Student: The target is a nuclear transport factor 2 family protein from Nocardiopsis alba: MVVRMNGETAASAVAGFISIWNERDPKARRAAGERVLAPNVVYVDPEISAEGLAAFDAYVDTWQRSFPGMNFHFKEVRAHHDLVHFEWGFGRPGGEVVAEGWDAMTLGDQGIARVYGFFA

The starting minibinder is: MSRAFEEFEEALEKLRELGRKDRPLDPDEEDDLAAAVLQIKRSIRRIAAHSPELLDEVERRLRELAEESPNEGVRVALEFAIEMVRRLAR

Folding the sequences together gives this model.
Amino acid sequence: MVVRMNGETAASAVAGFISIWNERDPKARRAAGERVLAPNVVYVDPEISAEGLAAFDAYVDTWQRSFPGMNFHFKEVRAHHDLVHFEWGFGRPGGEVVAEGWDAMTLGDQGIARVYGFFA
Amino acid sequence: MSRAFEEFEEALEKLRELGRKDRPLDPDEEDDLAAAVLQIKRSIRRIAAHSPELLDEVERRLRELAEESPNEGVRVALEFAIEMVRRLAR
Repeated sequence: MVVRMNGETAASAVAGFISIWNERDPKARRAAGERVLAPNVVYVDPEISAEGLAAFDAYVDTWQRSFPGMNFHFKEVRAHHDLVHFEWGFGRPGGEVVAEGWDAMTLGDQGIARVYGFFA
Repeated sequence: MSRAFEEFEEALEKLRELGRKDRPLDPDEEDDLAAAVLQIKRSIRRIAAHSPELLDEVERRLRELAEESPNEGVRVALEFAIEMVRRLAR
């Protein structure tokens, strides 16, 4: 049964998702992914279509190694039914934002089921 | 030649400059690297969509630069870009 979202629940889901991208310890990152994402999560952005936790984690690892010291942050979370949309920024903490974008997510019984990312 | 390929070449030259630095990059240089990598990724997406016949040349240029760059951070970024080209060429 999908629980109907409110703004606080949606913000928590986004915070959990973003925390995966900002966690550089591989064990902690995989554990966060297991808590937040459905086992059969599908993650799609302009660069990749990844299915499952392992494929998603591998892509996050590659991104983190390419951008040492840089983290995501989020703002402007909106939600209705099981859909969540948020804006994100990317850059060094305390520094300039060097990339921005938006994600749409669907929430399922076992966690975040689908993520569709767009870059500005 | 497409505008996307011109953007790719511009970012590739920035990566070449950073790649010659046989030392860890400082924070300003890391920001420059990140900007160049993001431009490379944008240009690859546009090339894949509009001029996919150029992807083999893009991959060749990225591999060549990775082989000649002493800077490890730049090599890692180039490997990421190469993986993207291969995914989009499928």

Tutor: Every structure and binding outcome here comes from prediction, not measurement.

Student: The first candidate has p.Asp31Pro and p.Met84Glu. Binder Asp31 forms a salt bridge with target Arg92, and Met84 touches target Glu47. Would you expect a looser hold?

Tutor: Yes, a far looser one is predicted, with no reliable bound arrangement. Proline may disturb helix 2, and the new glutamate may repel target Glu47. The start remains the incumbent, our best design so far.

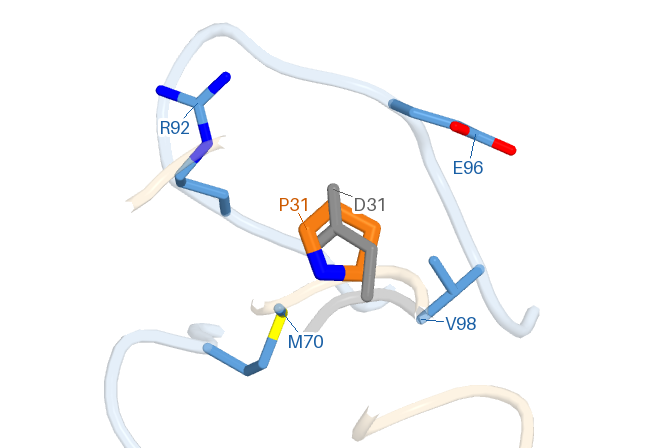
The p.Asp31Pro site near target Arg92 and Glu96, with the old side chain gray, the new one orange and target residues blue. Each close-up shows one of several predicted models, with close polar atoms joined by dashes; some don't hold up in repeat predictions, and the text doesn't count them.

Student: Would binding be better or worse after p.Gly73Asp and p.Val76Ile? Gly73 has no stable contact, while Val76 meets target Arg65.

Tutor: Better, by prediction, so both mutations enter the incumbent. Ile76 keeps that contact, and binder Asp73, Glu30 and Leu33 now gather around target Pro68. Enclosing its ring may help, though neither mutation can be credited alone.

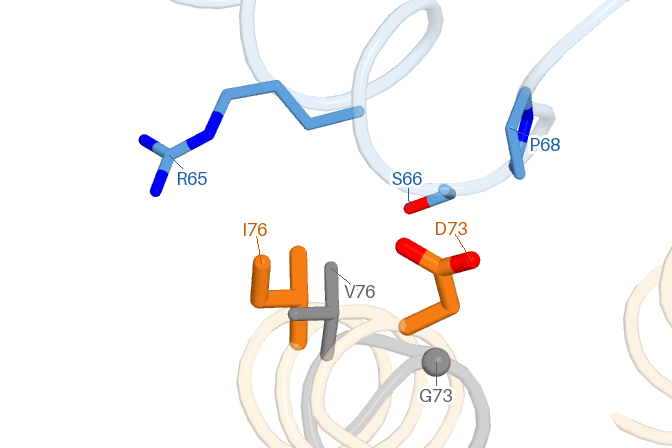
Mutations p.Gly73Asp and p.Val76Ile beside target Arg65, Ser66 and Pro68.

Student: Are p.Glu30Tyr and p.Ala77Leu worth it? Glu30 touches target Pro68 and pairs with target Arg92; Ala77 grazes target Ser66.

Tutor: Probably not; predicted binding falls sharply, and the binder cannot be placed confidently. Either larger side chain might crowd the interface.

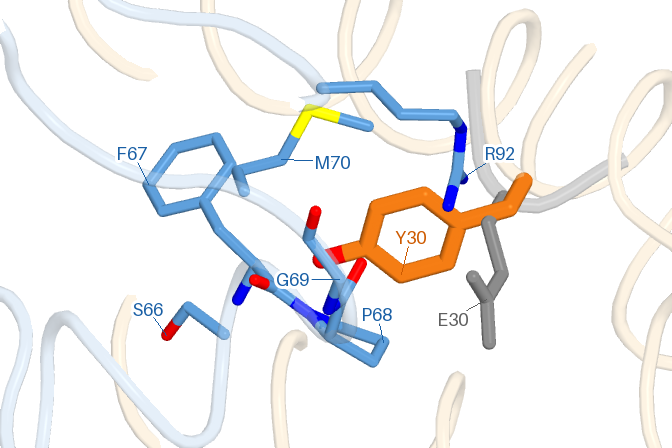
Mutation p.Glu30Tyr, overlaid on the incumbent's pose, near target Pro68 and Arg92.

Student: Would p.Glu30Leu with p.Arg87Phe loosen the hold? Besides that same glutamate, this replaces an arginine that touches target Ile48 and hydrogen-bonds to target Glu47's backbone.

Tutor: Yes, the modelled hold loosens. Leu30 keeps target Pro68 but loses the salt bridge, and Phe87 lies against target Glu47, Ile48 and Ser49 without the hydrogen bond. The added packing perhaps fails to repay the lost polar contacts.

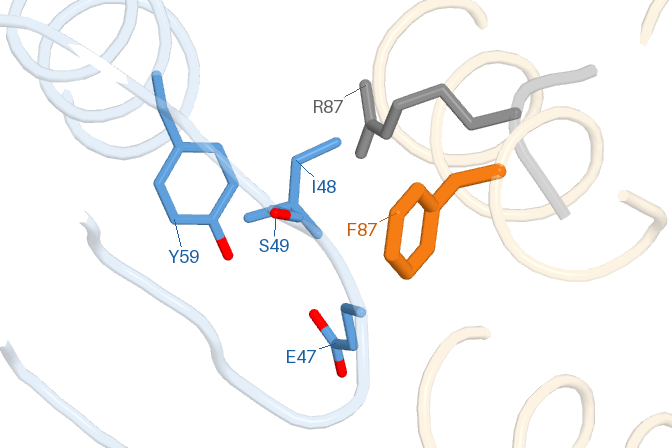
Mutation p.Arg87Phe beside target Glu47, Ile48 and Ser49.

Student: Better or worse after p.Glu30Gln and p.Ala34Ile? Glu30 pairs with target Arg92, and Ala34 sits against target Phe67 and Met70.

Tutor: Much worse, the prediction says. Ile34 keeps the same neighbours, but Gln30 only brushes target Pro68, and binder Leu33 loses it. Branched isoleucine may push helix 2 outward, although the lost charge could also matter.

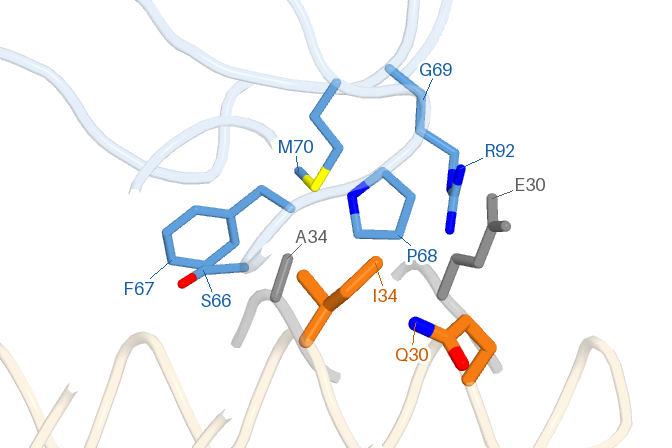
Mutations p.Glu30Gln and p.Ala34Ile near target Phe67, Pro68, Met70 and Arg92.

Student: I'm thinking about p.Asp73Lys and p.Ile76Leu, where the present residues touch target Pro68 and Arg65 respectively. Worth it?

Tutor: Probably not; binding is predicted to fall. Lys73 finds no lasting partner, Leu76 scarcely reaches target Arg65, and binder Glu30 and Leu33 leave target Pro68. The cluster around that proline seems to come apart.

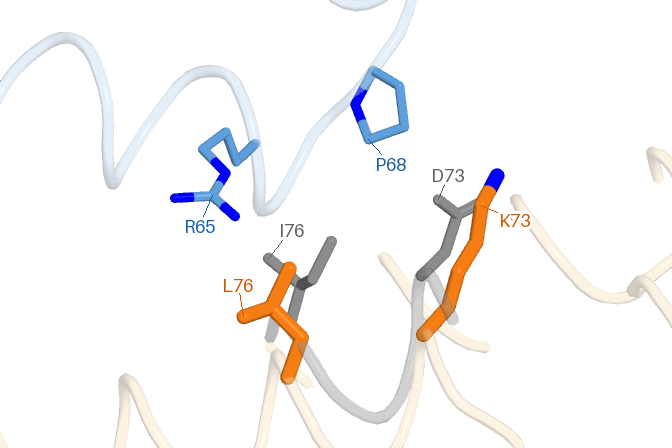
Mutations p.Asp73Lys and p.Ile76Leu beside target Arg65 and Pro68.

Student: Would you expect p.Arg45Met and p.Arg87Ala to loosen the hold? Both arginines bond to target Glu47, and Arg45 also contacts target Pro46 and Phe119.

Tutor: Yes, greatly, in the prediction. Met45 touches target Pro46 and Glu47 but cannot form a salt bridge, while Ala87 makes no steady contact. Stripping two positive partners from that acidic region probably hurts.

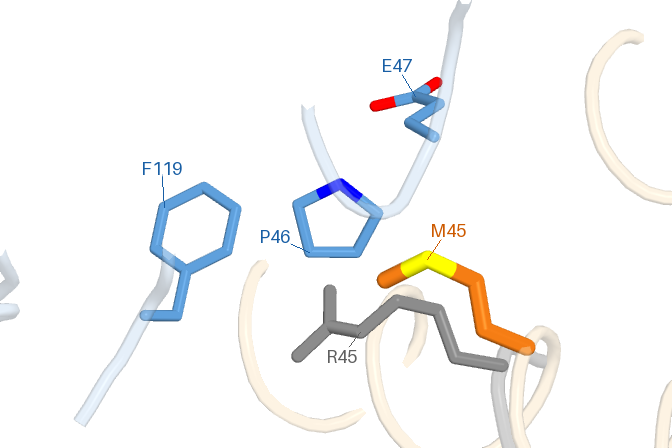
Mutation p.Arg45Met among target Pro46, Glu47 and Phe119.

Student: Would the binder do better or worse after p.Ala35Arg? Ala35 has no consistent target contact.

Tutor: Better binding is predicted, making this the incumbent. Arg35 forms a salt bridge with target Glu96 and rests on target Val98. Its length and charge apparently recruit new surface, outweighing the bonds that binder Pro27 and Glu30 lose to target Arg92.

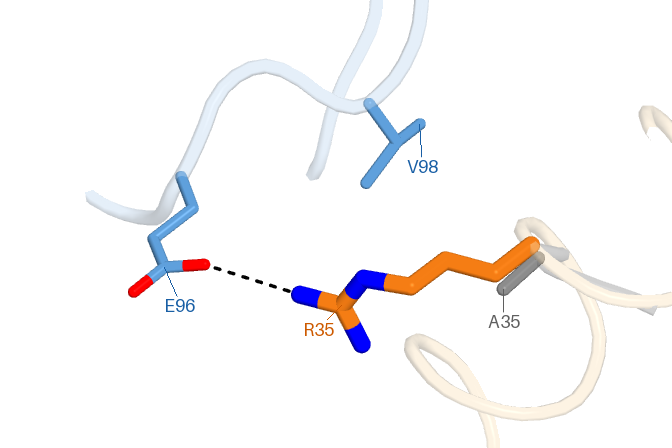
Mutation p.Ala35Arg beside target Glu96 and Val98.

Student: Are p.Leu38Tyr and p.Arg87Lys worthwhile? Leu38 nestles among target Trp63, Phe67, Val98 and Ala99; Arg87 bonds to target Glu47's backbone.

Tutor: Probably not; weaker binding is expected. Tyr38 reaches target Phe119 and the Ala120 backbone but gives up Trp63 and Val98, while Lys87 merely skims target Ile48. Poorer hydrophobic fit or the missing arginine bond could be responsible.

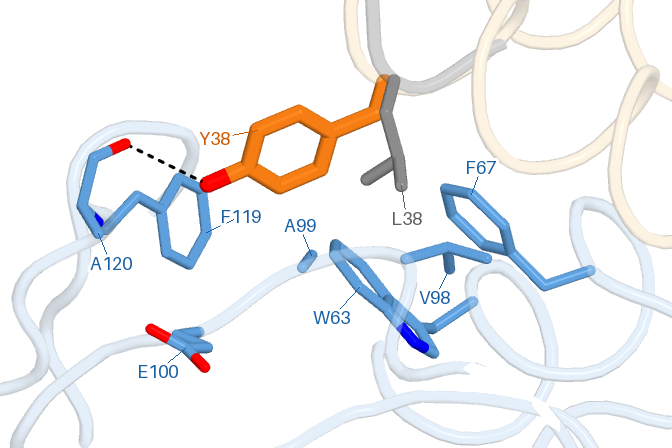
Mutation p.Leu38Tyr among target Trp63, Phe67, Val98, Phe119 and Ala120.

Student: Would p.Glu30Arg and p.Lys41Pro loosen the hold? Glu30 touches target Pro68; Lys41 lies along target Trp63 and Phe67 and pairs with target Glu47.

Tutor: Yes, the computed hold is far looser. Arg30 hydrogen-bonds to target Pro68's backbone, but Pro41 loses the salt bridge and both aromatic contacts. Proline may also distort helix 2.

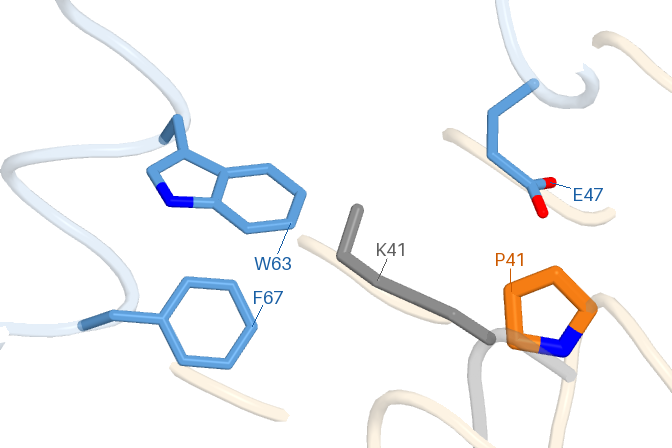
Mutation p.Lys41Pro near target Glu47, Trp63 and Phe67.

Student: Better or worse after p.Pro27Asp? Pro27 leans on target Arg92.

Tutor: Neither; predicted binding is similar, so the incumbent stays. Asp27 adds a salt bridge and a backbone hydrogen bond to that arginine, while binder Lys41 loses target Trp63. The new bonds may barely repay the cost of shedding water.

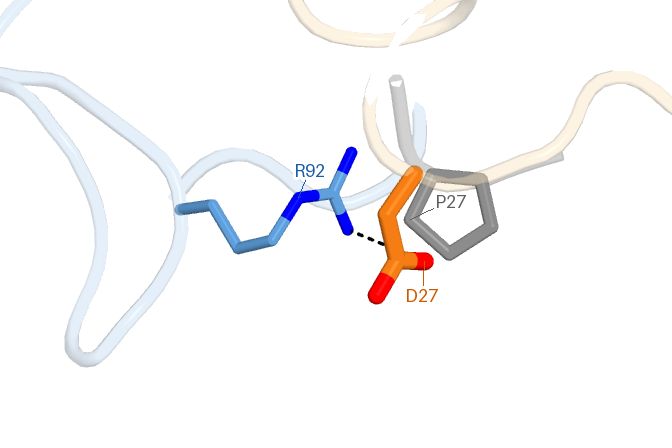
Mutation p.Pro27Asp beside target Arg92.

Student: What about p.Arg20Lys with p.Lys41Ala? Arg20 has no regular target partner, whereas Lys41 meets target Glu47, Trp63 and Phe67. Worth it?

Tutor: Probably not; a steep fall is predicted. Lys20 stays unengaged, and Ala41 hardly reaches target Glu47. Losing Lys41's charge and long hydrocarbon stem is the likelier cause, though this pair does not isolate it.

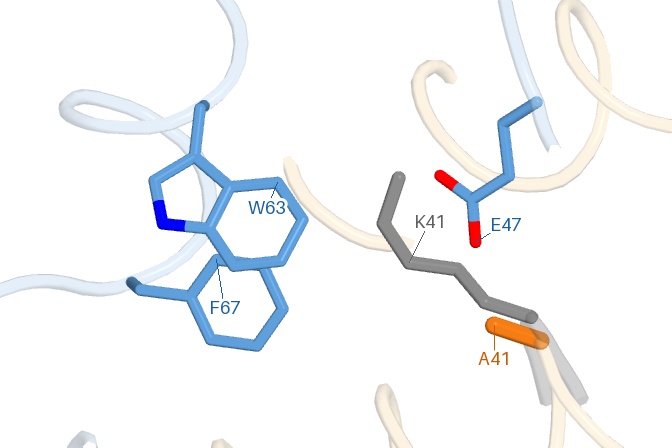
Mutation p.Lys41Ala near target Glu47, Trp63 and Phe67.

Student: Would p.Ala34Leu alone loosen the hold? That alanine faces target Phe67 and Met70.

Tutor: Yes, severely, in the model. Leu34 retains both neighbours, but binder Pro27 leaves target Arg92, and binder Glu30 and Leu33 leave target Pro68. As with isoleucine, extra bulk seems to prop this end of the helix away.

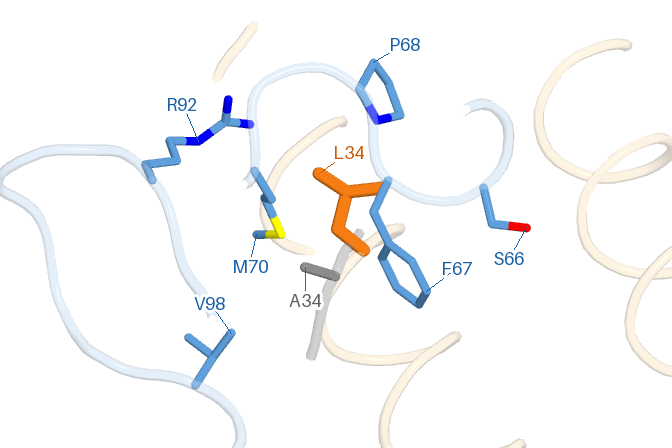
Mutation p.Ala34Leu among target Phe67, Pro68, Met70 and Arg92.

Student: Is binding better or worse after p.Phe80Ala? Phe80 covers target Thr62 and Arg65.

Tutor: Neither, it is expected to be similar. Ala80 only grazes target Thr62 and Ser66, suggesting that the aromatic ring contributes little overall.

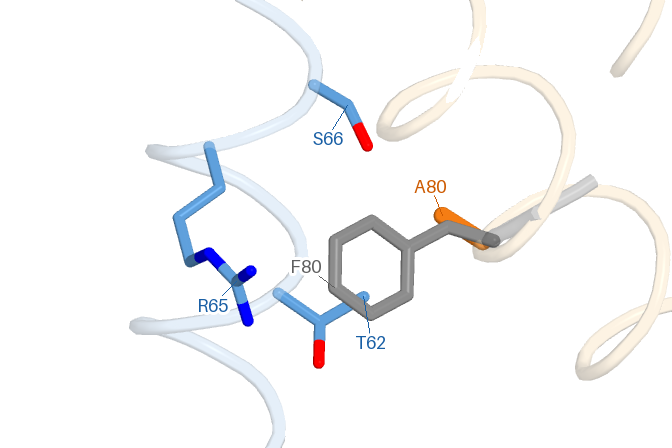
Mutation p.Phe80Ala beside target Thr62, Arg65 and Ser66.

Student: Are p.Pro27Gly and p.Phe80Asn worth making? Pro27 contacts target Arg92, and Phe80 target Thr62 and Arg65.

Tutor: Not for binding; little change is expected, and neither is kept. Gly27 makes a backbone hydrogen bond to target Arg92, and Asn80 bonds to target Ser66 and the Thr62 backbone. These may simply replace bonds to water.

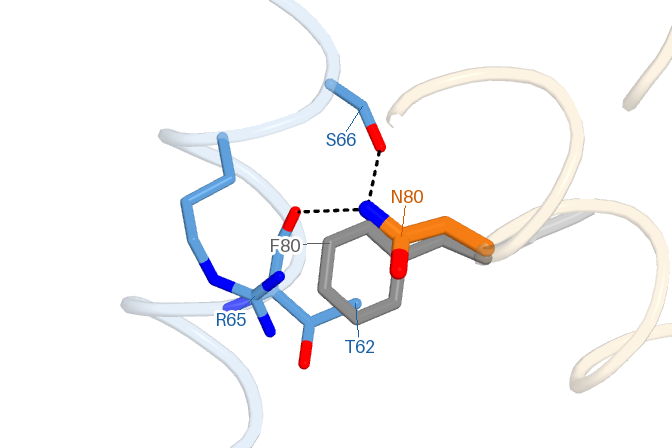
Mutation p.Phe80Asn beside target Thr62, Arg65 and Ser66.

Student: Would you expect p.Glu30Leu and p.Phe80Ile to loosen the hold? Glu30 rests on target Pro68, and Phe80 still meets target Thr62 and Arg65.

Tutor: No, the predicted hold tightens, and this candidate becomes the incumbent. Both positions keep those contacts, and Ile80 adds target Ser66. Leucine plausibly suits the nonpolar proline ring, and isoleucine may fit more snugly, but their effects are not separated. The earlier setback with Leu30 may reflect its companion, p.Arg87Phe, or the salt bridge Glu30 has in that background.

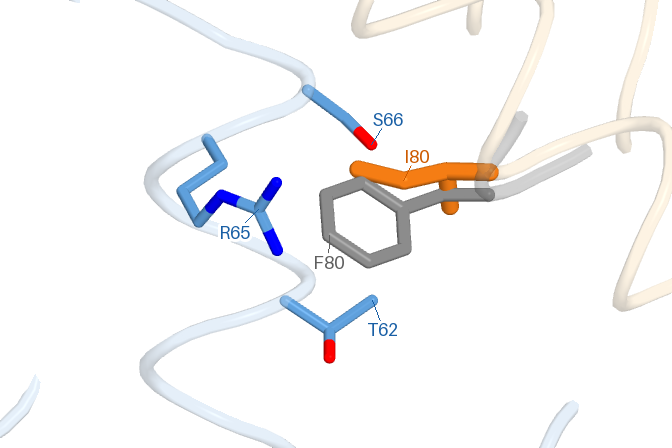
Mutation p.Phe80Ile beside target Thr62, Arg65 and Ser66.

Student: Better or worse after p.Leu38Ala? Leu38 now touches target Trp63, Phe67 and Val98.

Tutor: Far worse, by prediction. Ala38 reaches only target Phe67, probably leaving a hydrophobic hollow underfilled.

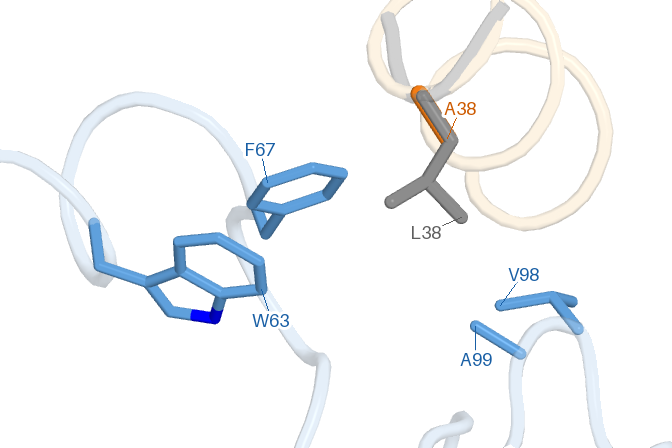
Mutation p.Leu38Ala among target Trp63, Phe67, Val98 and Ala99.

Student: I'm considering p.Pro27Leu and p.Ala77Leu. Pro27 touches target Arg92 and makes a backbone hydrogen bond to it; Ala77 brushes target Ser66. Worth it?

Tutor: Probably not; predicted binding drops heavily, with no dependable complex to inspect. Both candidates carrying Leu77 end this way, hinting at limited room, although neither tests it alone.

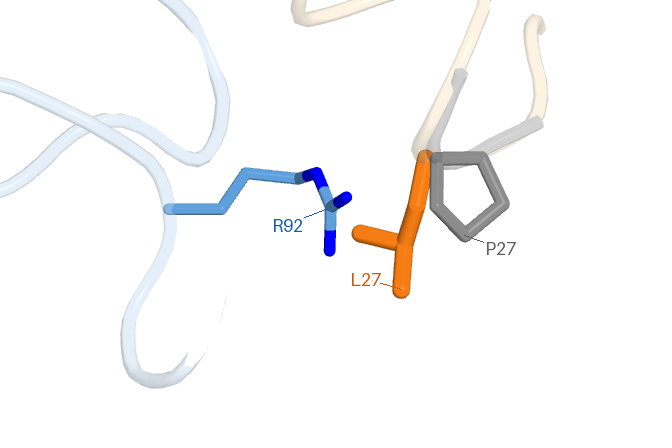
Mutation p.Pro27Leu, overlaid on the incumbent's pose, beside target Arg92.

Student: Which design is best overall?

Tutor: The one carrying p.Glu30Leu, p.Ala35Arg, p.Gly73Asp, p.Val76Ile and p.Phe80Ile. Its interface is confidently modelled, and its predicted binding is far better than the start's: MSRAFEEFEEALEKLRELGRKDRPLDPDELDDLARAVLQIKRSIRRIAAHSPELLDEVERRLRELAEESPNEDVRIALEIAIEMVRRLAR

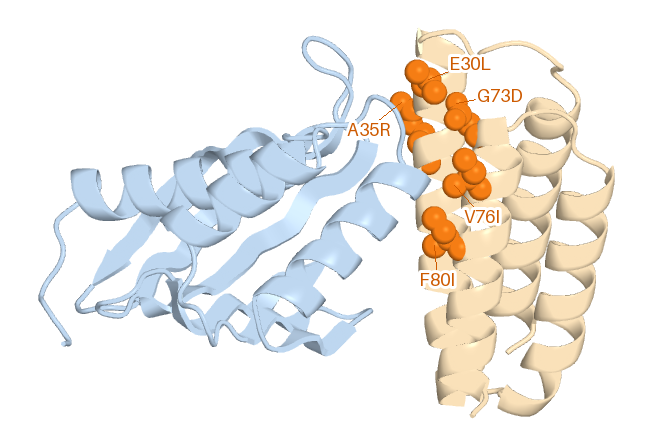
The whole final complex, with the target pale blue, the binder pale orange and side chains that differ from the start as orange spheres.

Student: So what does this target want from a binder?

Tutor: The predictions favor a closely fitted nonpolar centre on helix 2: small Ala34 against target Phe67 and Met70, Val37 on target Phe67, and Leu38 among target Trp63, Phe67 and Val98. They favor surrounding target Pro68 with binder Leu30, Leu33 and Asp73, while Ile76 and Ile80 on helix 4 cover the region around target Arg65.

They also favor long, positive side chains by the target's glutamates: binder Arg35 for Glu96, and binder Lys41, Arg45 and Arg87 for Glu47's side chain and backbone. Binder positions 27 and 80 tolerate some variety, but extra polar bonds there bring no clear predicted gain. Avoid enlarging binder position 34 or shrinking 38 and, on the weaker evidence of paired mutations, avoid bulk at 77, new prolines within helix 2 and removing the partners of target Glu47.